# A minibinder against a GNAT family acetyltransferase

The target was a GNAT family acetyltransferase from Actinomycetes. Its binding site combined helices and loops, presenting a patch of aromatic side chains alongside several glycines and arginines.

Target sequence: MIEVHPVDADRWDDLAELFGPSGAYSGCWCMWFRIPGGEFSRNGNAGNRAALRSLVDGGEAVGLLGYAAGQPVGWCTVAPRPAYTRILRSPALKPEDPADATVWSVPCFFTRRDHRGSGVSVAMLDAAVSHARDAGAAALEGYPVDTAGGRTPPAAELYTGTVTLFARAGFTEHRRPPTGRRVVMRRAL

Starting minibinder, 64 residues: RSEDDYEFNYEELFINGRDYLLFLVYDKDGKEVYSELKEIVGETIFALERRLNKEFLEKFVYNQ

Computed backbone of the complex, before any changes:
């Protein structure tokens, strides 16, 4: 049983425990989607940690934290798509209407190393769907990797999830960019 | 010149079964002034992006 909760200031220590000294993936603290490349690089691990903490302390709904037997085991970020400036500027992923806040995104997952392959991402994505629906979103979209056409990427490159994960959760292909392996998949809510 | 005179963009490409990061730099007028294609191997995209950004700044902004 994975128990999922929105992150707030009271859950910061649990999130920091989950992300660990590496800050999720190479010090990203899941800020990669939210800030420009120059800023992301200048911030480093500690700066990205502080930036995420500032959003949480300011009451920003940045994402969800999943627990197994009281232990933090999973994370996903979910918010209105305009919060994710990298998506808005990505040649492959950018939407036709970048200001449409009725579309929400779930662009990143992180699972505790010893719980990978145990259904944590399924639980996190299901919770993200419920969370976005309860907030009144018209649709939720993600950018999973299509693993069917070549070598399987390393696990660290699957931070957006896989097409199979999203398809099993009722998402359908909205757009397939001509470049890269990430697919825009959407579920009407 | 300062780093604020530039806009940085990154695009993932998949070519012949291999993953690449296309690093792009634009000036304040929106003109592409630098690009570099790097295979994503042995490091995360986040680490690679950080390294490419730092290398550009050292060579073209902070280098005397």
């Amino acid at each position: 049983m994975i128990e999922v909760h929105p992150v707030d200031a009271d859950r910061w220590d649990d999130l920091a425990e989950l992300f660990g000294p590496s800050g999720a993936y190479s010090g990203c603290w899941c800020m990669w989607f939210r800030i420009p490349g120059g800023e992301f690089s200048r911030n480093g691990n500690a700066g990205n940690r502080a930036a995420l903490r500032s959003l949480v302390d300011g009451g920003e709904a940045v994402g969800l934290l999943g627990y197994a037997a009281g232990q933090p085991v999973g994370w996903c970020t979910v918010a209105p798509r305009p919060a994710y400036t990298r998506i808005l500027r990505s040649p492959a992923l950018k939407p036709e209407d970048p200001a449409d806040a009725t579309v929400w995104s779930v662009p990143c997952f992180f699972t505790r190393r010893d719980h990978r392959g145990s259904g944590v991402s399924v639980a996190m994505l299901d919770a993200a769907v419920s969370h976005a629906r309860d907030a009144g979103a018209a649709a939720l979209e993600g950018y999973p990797v299509d693993t069917a056409g070549g070598r399987t990427p390393p696990a660290a490159e699957l931070y957006t999830g896989t097409v199979t994960l999203f398809a099993r959760a009722g998402f359908t292909e909205h757009r397939r960019p001509p470049t890269g392996r990430r697919v825009v998949m959407r579920r009407a809510l | 010149r300062s780093e604020d005179d530039y806009e940085f963009n990154y695009e993932e490409l998949f070519i012949n079964g291999r993953d690449y990061l296309l690093f792009l730099v634009y000036d304040k007028d929106g003109k592409e002034v630098y690009s570099e294609l790097k295979e994503i191997v042995g490091e995360t995209i986040f680490a690679l992006e950080r390294r490419l950004n730092k290398e550009f700044l050292e060579k073209f902004v902070y280098n005397q």

The binder's helix set I45, F46 and E49 against the aromatic patch, which included target Y25, W32, F40 and Y159. Its first strand ran past target R89, P91 and the T179–R182 loop.

Nothing was measured experimentally: all structures and effects on binding were computed predictions. Each step applied a pair of edits to the template, the best design so far, so neither edit's effect was seen alone.

## The first strand and the helix face

Y10F/Y26L gave a better predicted binder and became the template. On the first strand, binder Y10 had grazed target G37, R86 and P91, whereas F10, lacking the hydroxyl, grazed only G37. Binder position 26 had no stable target contact before or after. Elsewhere, binder N9 gained a hydrogen bond to target R89, and binder I45 lost a backbone hydrogen bond to target E157. These shifts did not clearly explain the gain.

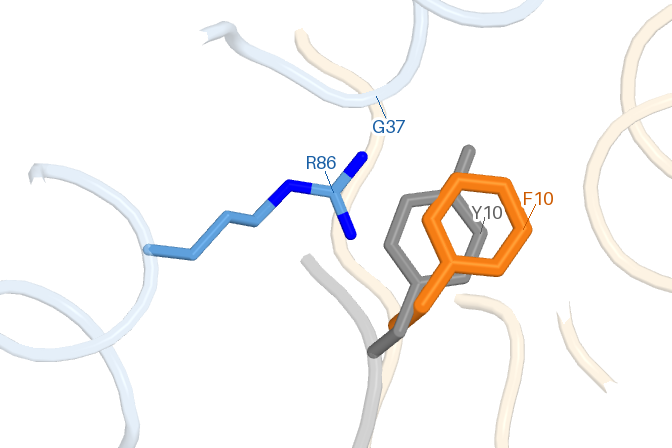
Y10F near target G37 and R86, with the old side chain gray, the new one orange and target residues blue. Dashes in these pictures mark polar contacts in a single prediction; only those that persist from model to model count as bonds in the text.

With I45W/E49T, predicted affinity was far lower. Binder I45 had rested against target Y159, while binder E49 had formed a hydrogen bond to target W32 and a salt bridge to R86. The variant could not be placed reliably, so crowding by tryptophan and loss of the glutamate's reach were only possible explanations.

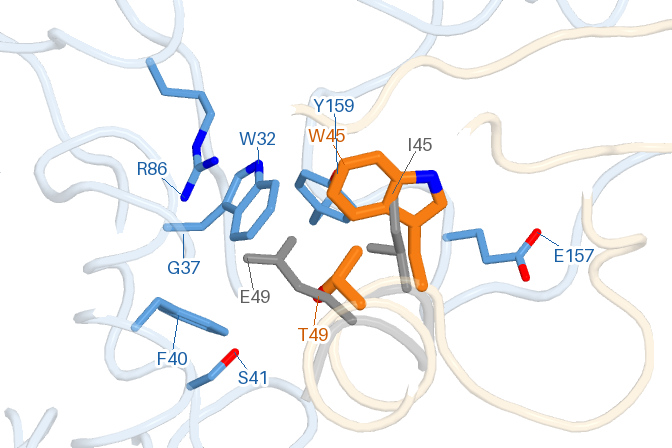
I45W and E49T among target W32, R86 and Y159.

The predicted effect of E3N/E43Y was negative. Binder N3 still lay against target R42 but, being neutral, lost the glutamate's salt bridge. Binder position 43 only brushed target E157 with either side chain, making the lost charge pair the likelier cause.

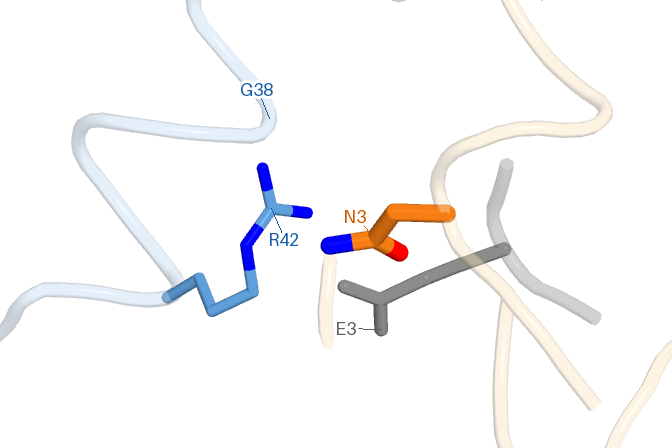
E3N beside target G38 and R42.

For E7D/E49F, predicted affinity was higher, and both edits were carried forward. The shorter binder D7 kept the salt bridge to target R89. Binder F49 traded the glutamate's polar bonds for packing against target W32 and G37, plausibly a good match because glycine leaves room for a ring to approach the backbone. Binder F10 also settled against target W32 and R86, and binder E12 gained a backbone-to-backbone hydrogen bond with target G180, although binder N9 lost its bond to target R89.

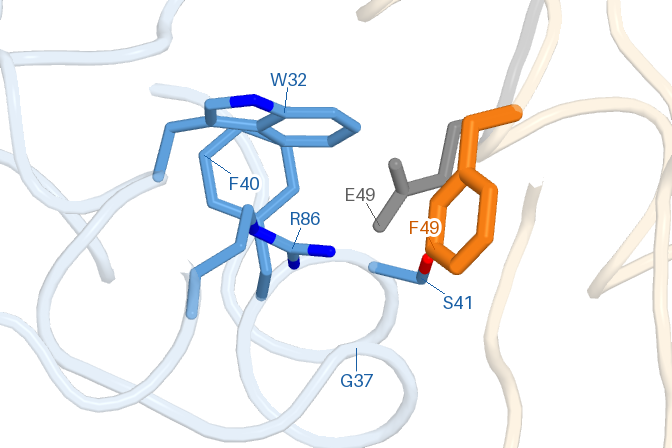
E49F with target W32, G37 and R86.

## The target's T179–R182 loop

E11N/F14Q left predicted affinity essentially unchanged, and the template stood. Binder N11 met target P91 and hydrogen-bonded to T179, which the glutamate had only skimmed. Binder Q14 kept the phenylalanine's contact with target R181 but not with G180. New polar bonding may have offset lost packing.

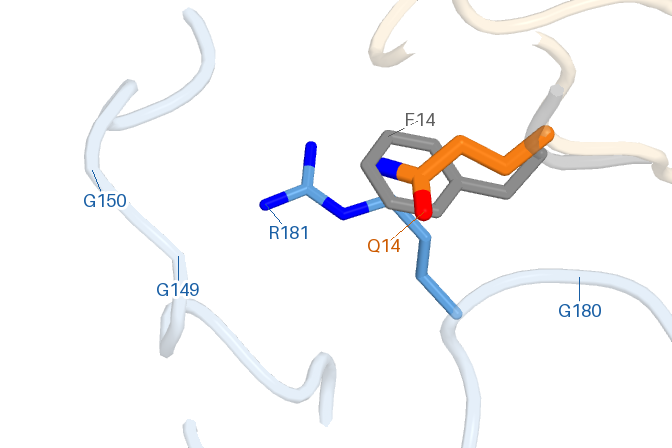
F14Q next to target G180 and R181.

E12R/R50S made a much poorer predicted binder, with no dependable bound structure. Binder E12 had formed a salt bridge with target R182, so an arginine there would probably be repelled. At binder position 50, serine was probably too short to preserve the arginine's hydrogen bond to the backbone of target S26.

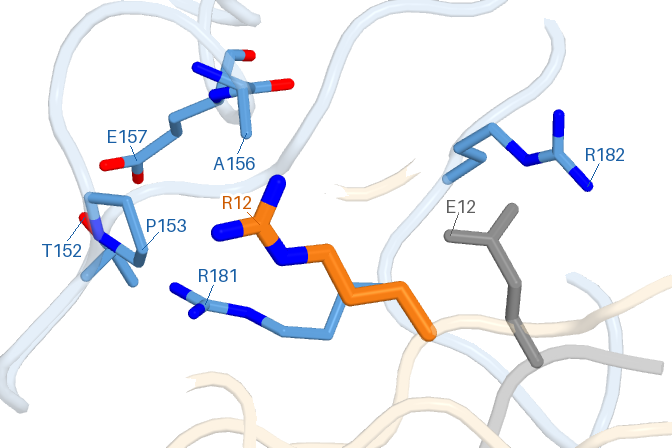
E12R amid target E157, R181 and R182.

## The aromatic patch

Predicted affinity was lower after F46V/R50N. Binder F46 had nestled among target Y25, C28, W32, F40 and Y159; the smaller valine reached only S26, W32 and F40. Binder N50 hydrogen-bonded to target S41 in place of the S26 backbone. A less completely filled pocket, the lost backbone bond, or both could have been responsible.

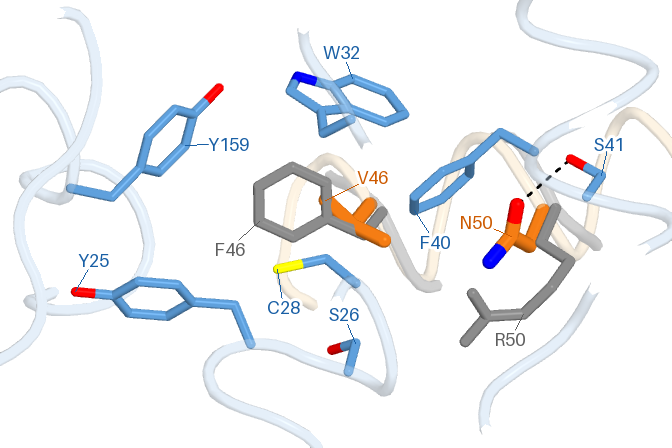
F46V and R50N with target Y25, S26, W32, F40 and S41.

E12K/F46A had a strongly negative predicted effect, and its binding geometry was uncertain. Lysine put a positive charge where the binder had paired with target R182, while alanine removed the ring from the aromatic pocket. Either change might have sufficed.

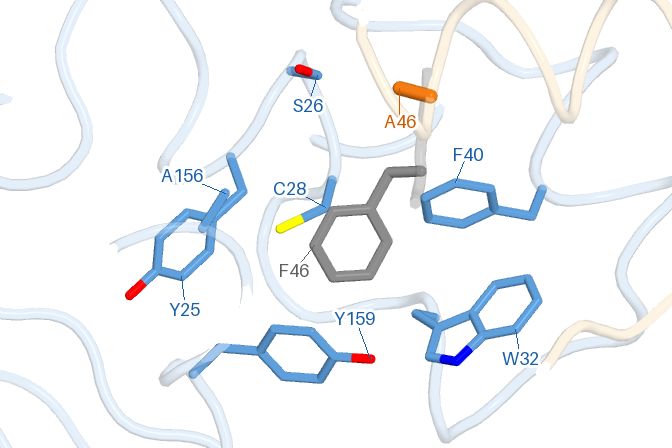
F46A surrounded by target Y25, C28, W32, F40 and Y159.

I45A/F49Y was a poorer predicted binder than the template. Binder A45 gave up the isoleucine's packing against target Y159. Binder Y49 retained target W32 and G37, added F40 and hydrogen-bonded to the G37 backbone, but binder F10 lost its contact with target R86, and binder E12 its backbone bond to target G180. The tyrosine's local gains apparently did not cover these losses.

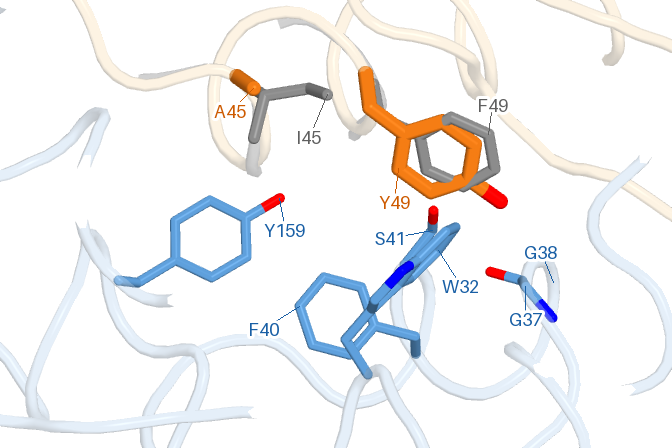
I45A and F49Y against target W32, G37, F40 and Y159.

After E39K/F46D, predicted affinity was far lower, and no reliable complex emerged. Binder E39, on the third strand, had made only glancing contact with target R151. The more likely culprit was binder D46, since burying a carboxylate among aromatic rings strips away its water without supplying a countercharge.

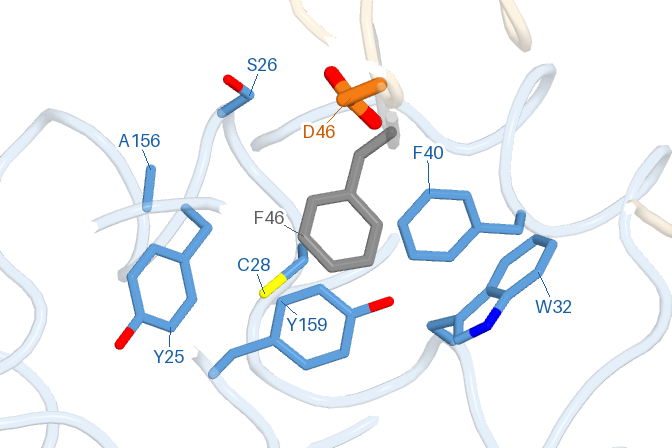
F46D among target Y25, W32, F40 and Y159.

## The target helix around G37 and S41

The predicted effect of E32I/N53H was positive, and the pair joined the template. Binder loop position 32 made no lasting target contact in either form. Binder N53 had simply leaned on target S41; histidine kept that contact, added a hydrogen bond to it and also covered target G38. A flat ring able to hydrogen-bond seemed suited to these small residues. Binder I45 also gained packing against target W32.

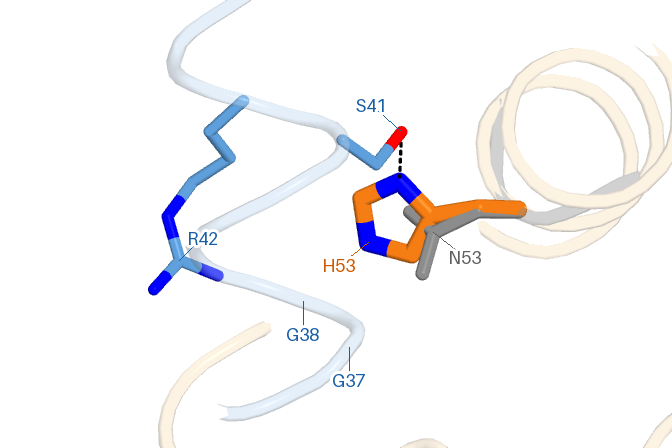
N53H beside target G37, G38, S41 and R42.

N9Q/F49L yielded a poorer predicted binder. Binder Q9 lost the asparagine's faint contacts with target R86 and R89, while binder L49 still touched target W32 and G37. The contacts explained little, though leucine may have covered that surface less well than a flat ring.

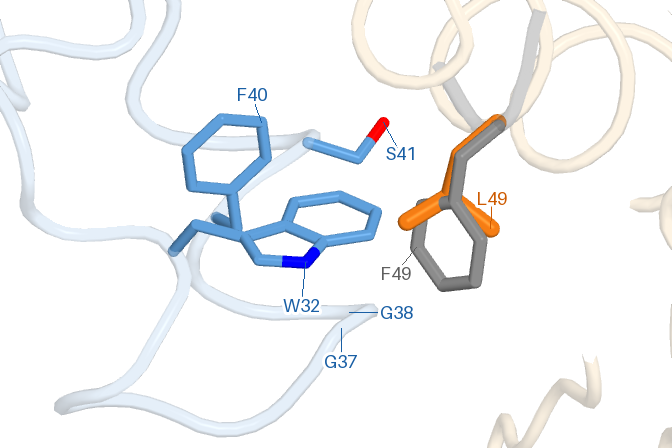
F49L facing target W32, G37 and F40.

## The loop before the binder's helix

With T44L/R50T, the predicted effect was negative. Binder L44 spread across target Y25, S26 and A156, and binder T50 stayed against target S41, but both positions lost their hydrogen bonds to target S26. Extra nonpolar contact seemingly did not replace them.

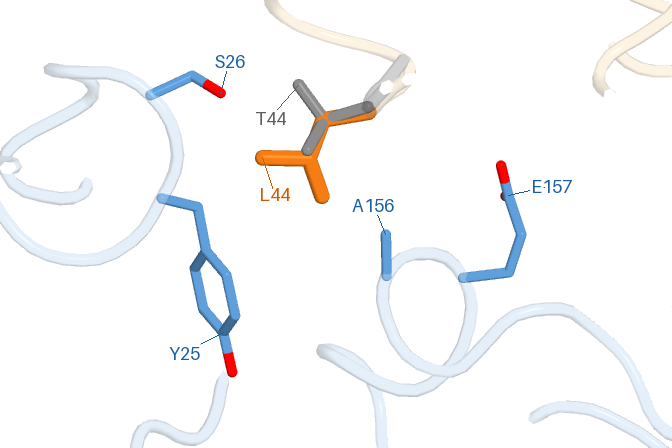
T44L near target Y25, S26 and A156.

D7W/T44H lowered predicted affinity. Binder W7 lay against target P36 and R89 but forfeited the salt bridge. Binder H44 touched more of the target than threonine had, and hydrogen-bonded to the target A156 backbone instead of S26. Binder F10 and I45 also lost packing against target R86 and W32, respectively. Larger side chains appeared a poor trade for the original polar pairings.

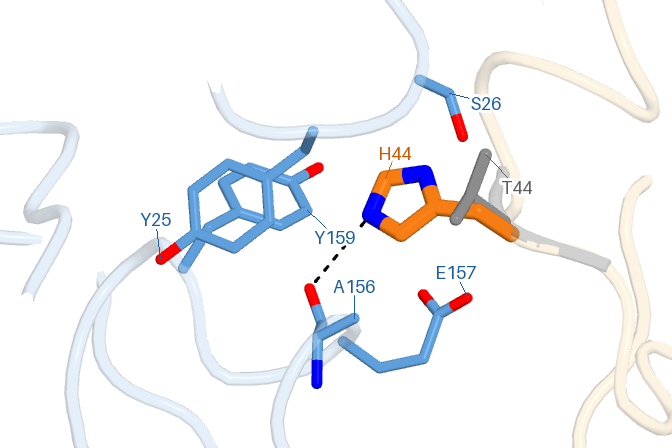
T44H with target Y25, S26, A156 and Y159.

## The first strand beside target G38 and R42

F8S/E11V produced a poorer predicted binder. Binder F8 had covered target G38, which serine scarcely reached, while binder V11 preserved contact with target P91. Binder H53 also lost its hydrogen bond to target S41. Removal of the ring was the more evident explanation.

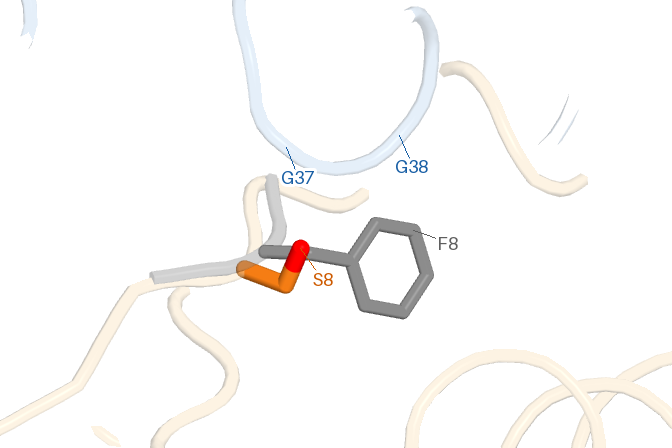
F8S opposite target G37 and G38.

Predicted affinity was lower for F8K/E43D. Binder K8 gave up the packing against target G38 and brought a positive charge near target R42, probably an unfavorable approach. Binder D43, like the glutamate, hardly met target E157. A new salt bridge from binder D4 to target R42 apparently did not compensate.

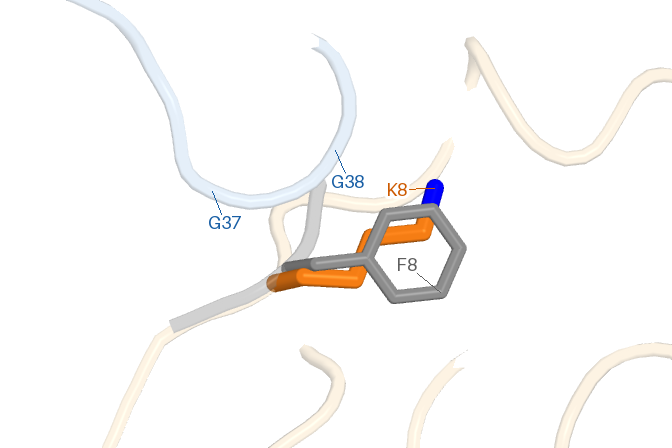
F8K alongside target G37 and G38.

## The assembled interface

The best design carried E7D/Y10F/Y26L/E32I/E49F/N53H. It was a far better predicted binder than the starting design, and its interface was modelled with confidence.

Final sequence: RSEDDYDFNFEELFINGRDYLLFLVLDKDGKIVYSELKEIVGETIFALFRRLHKEFLEKFVYNQ

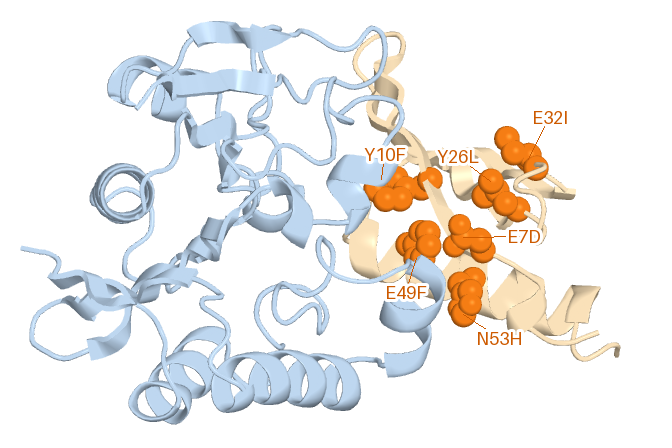
The final complex, with the target pale blue, the binder pale orange and side chains that differ from the start as orange spheres.

On the binder's helix, the predictions favored a nonpolar face: F46 in the aromatic pocket, I45 against target W32 and Y159, and F49 over target W32 and G37. Around it they favored hydrogen bonds, from binder T44 and R50 to target S26 and from binder H53 to target S41. Binder F8 and F10 extended the packing, while acidic binder residues 3, 7 and 12 paired with target R42, R89 and R182, respectively.

With the caution that edits always came in pairs, the predictions disfavored small or charged side chains at binder position 46, positive charge at 8 or 12, a much larger or smaller residue at 45, and giving up salt bridges at 3 and 7 or hydrogen bonds to target S26.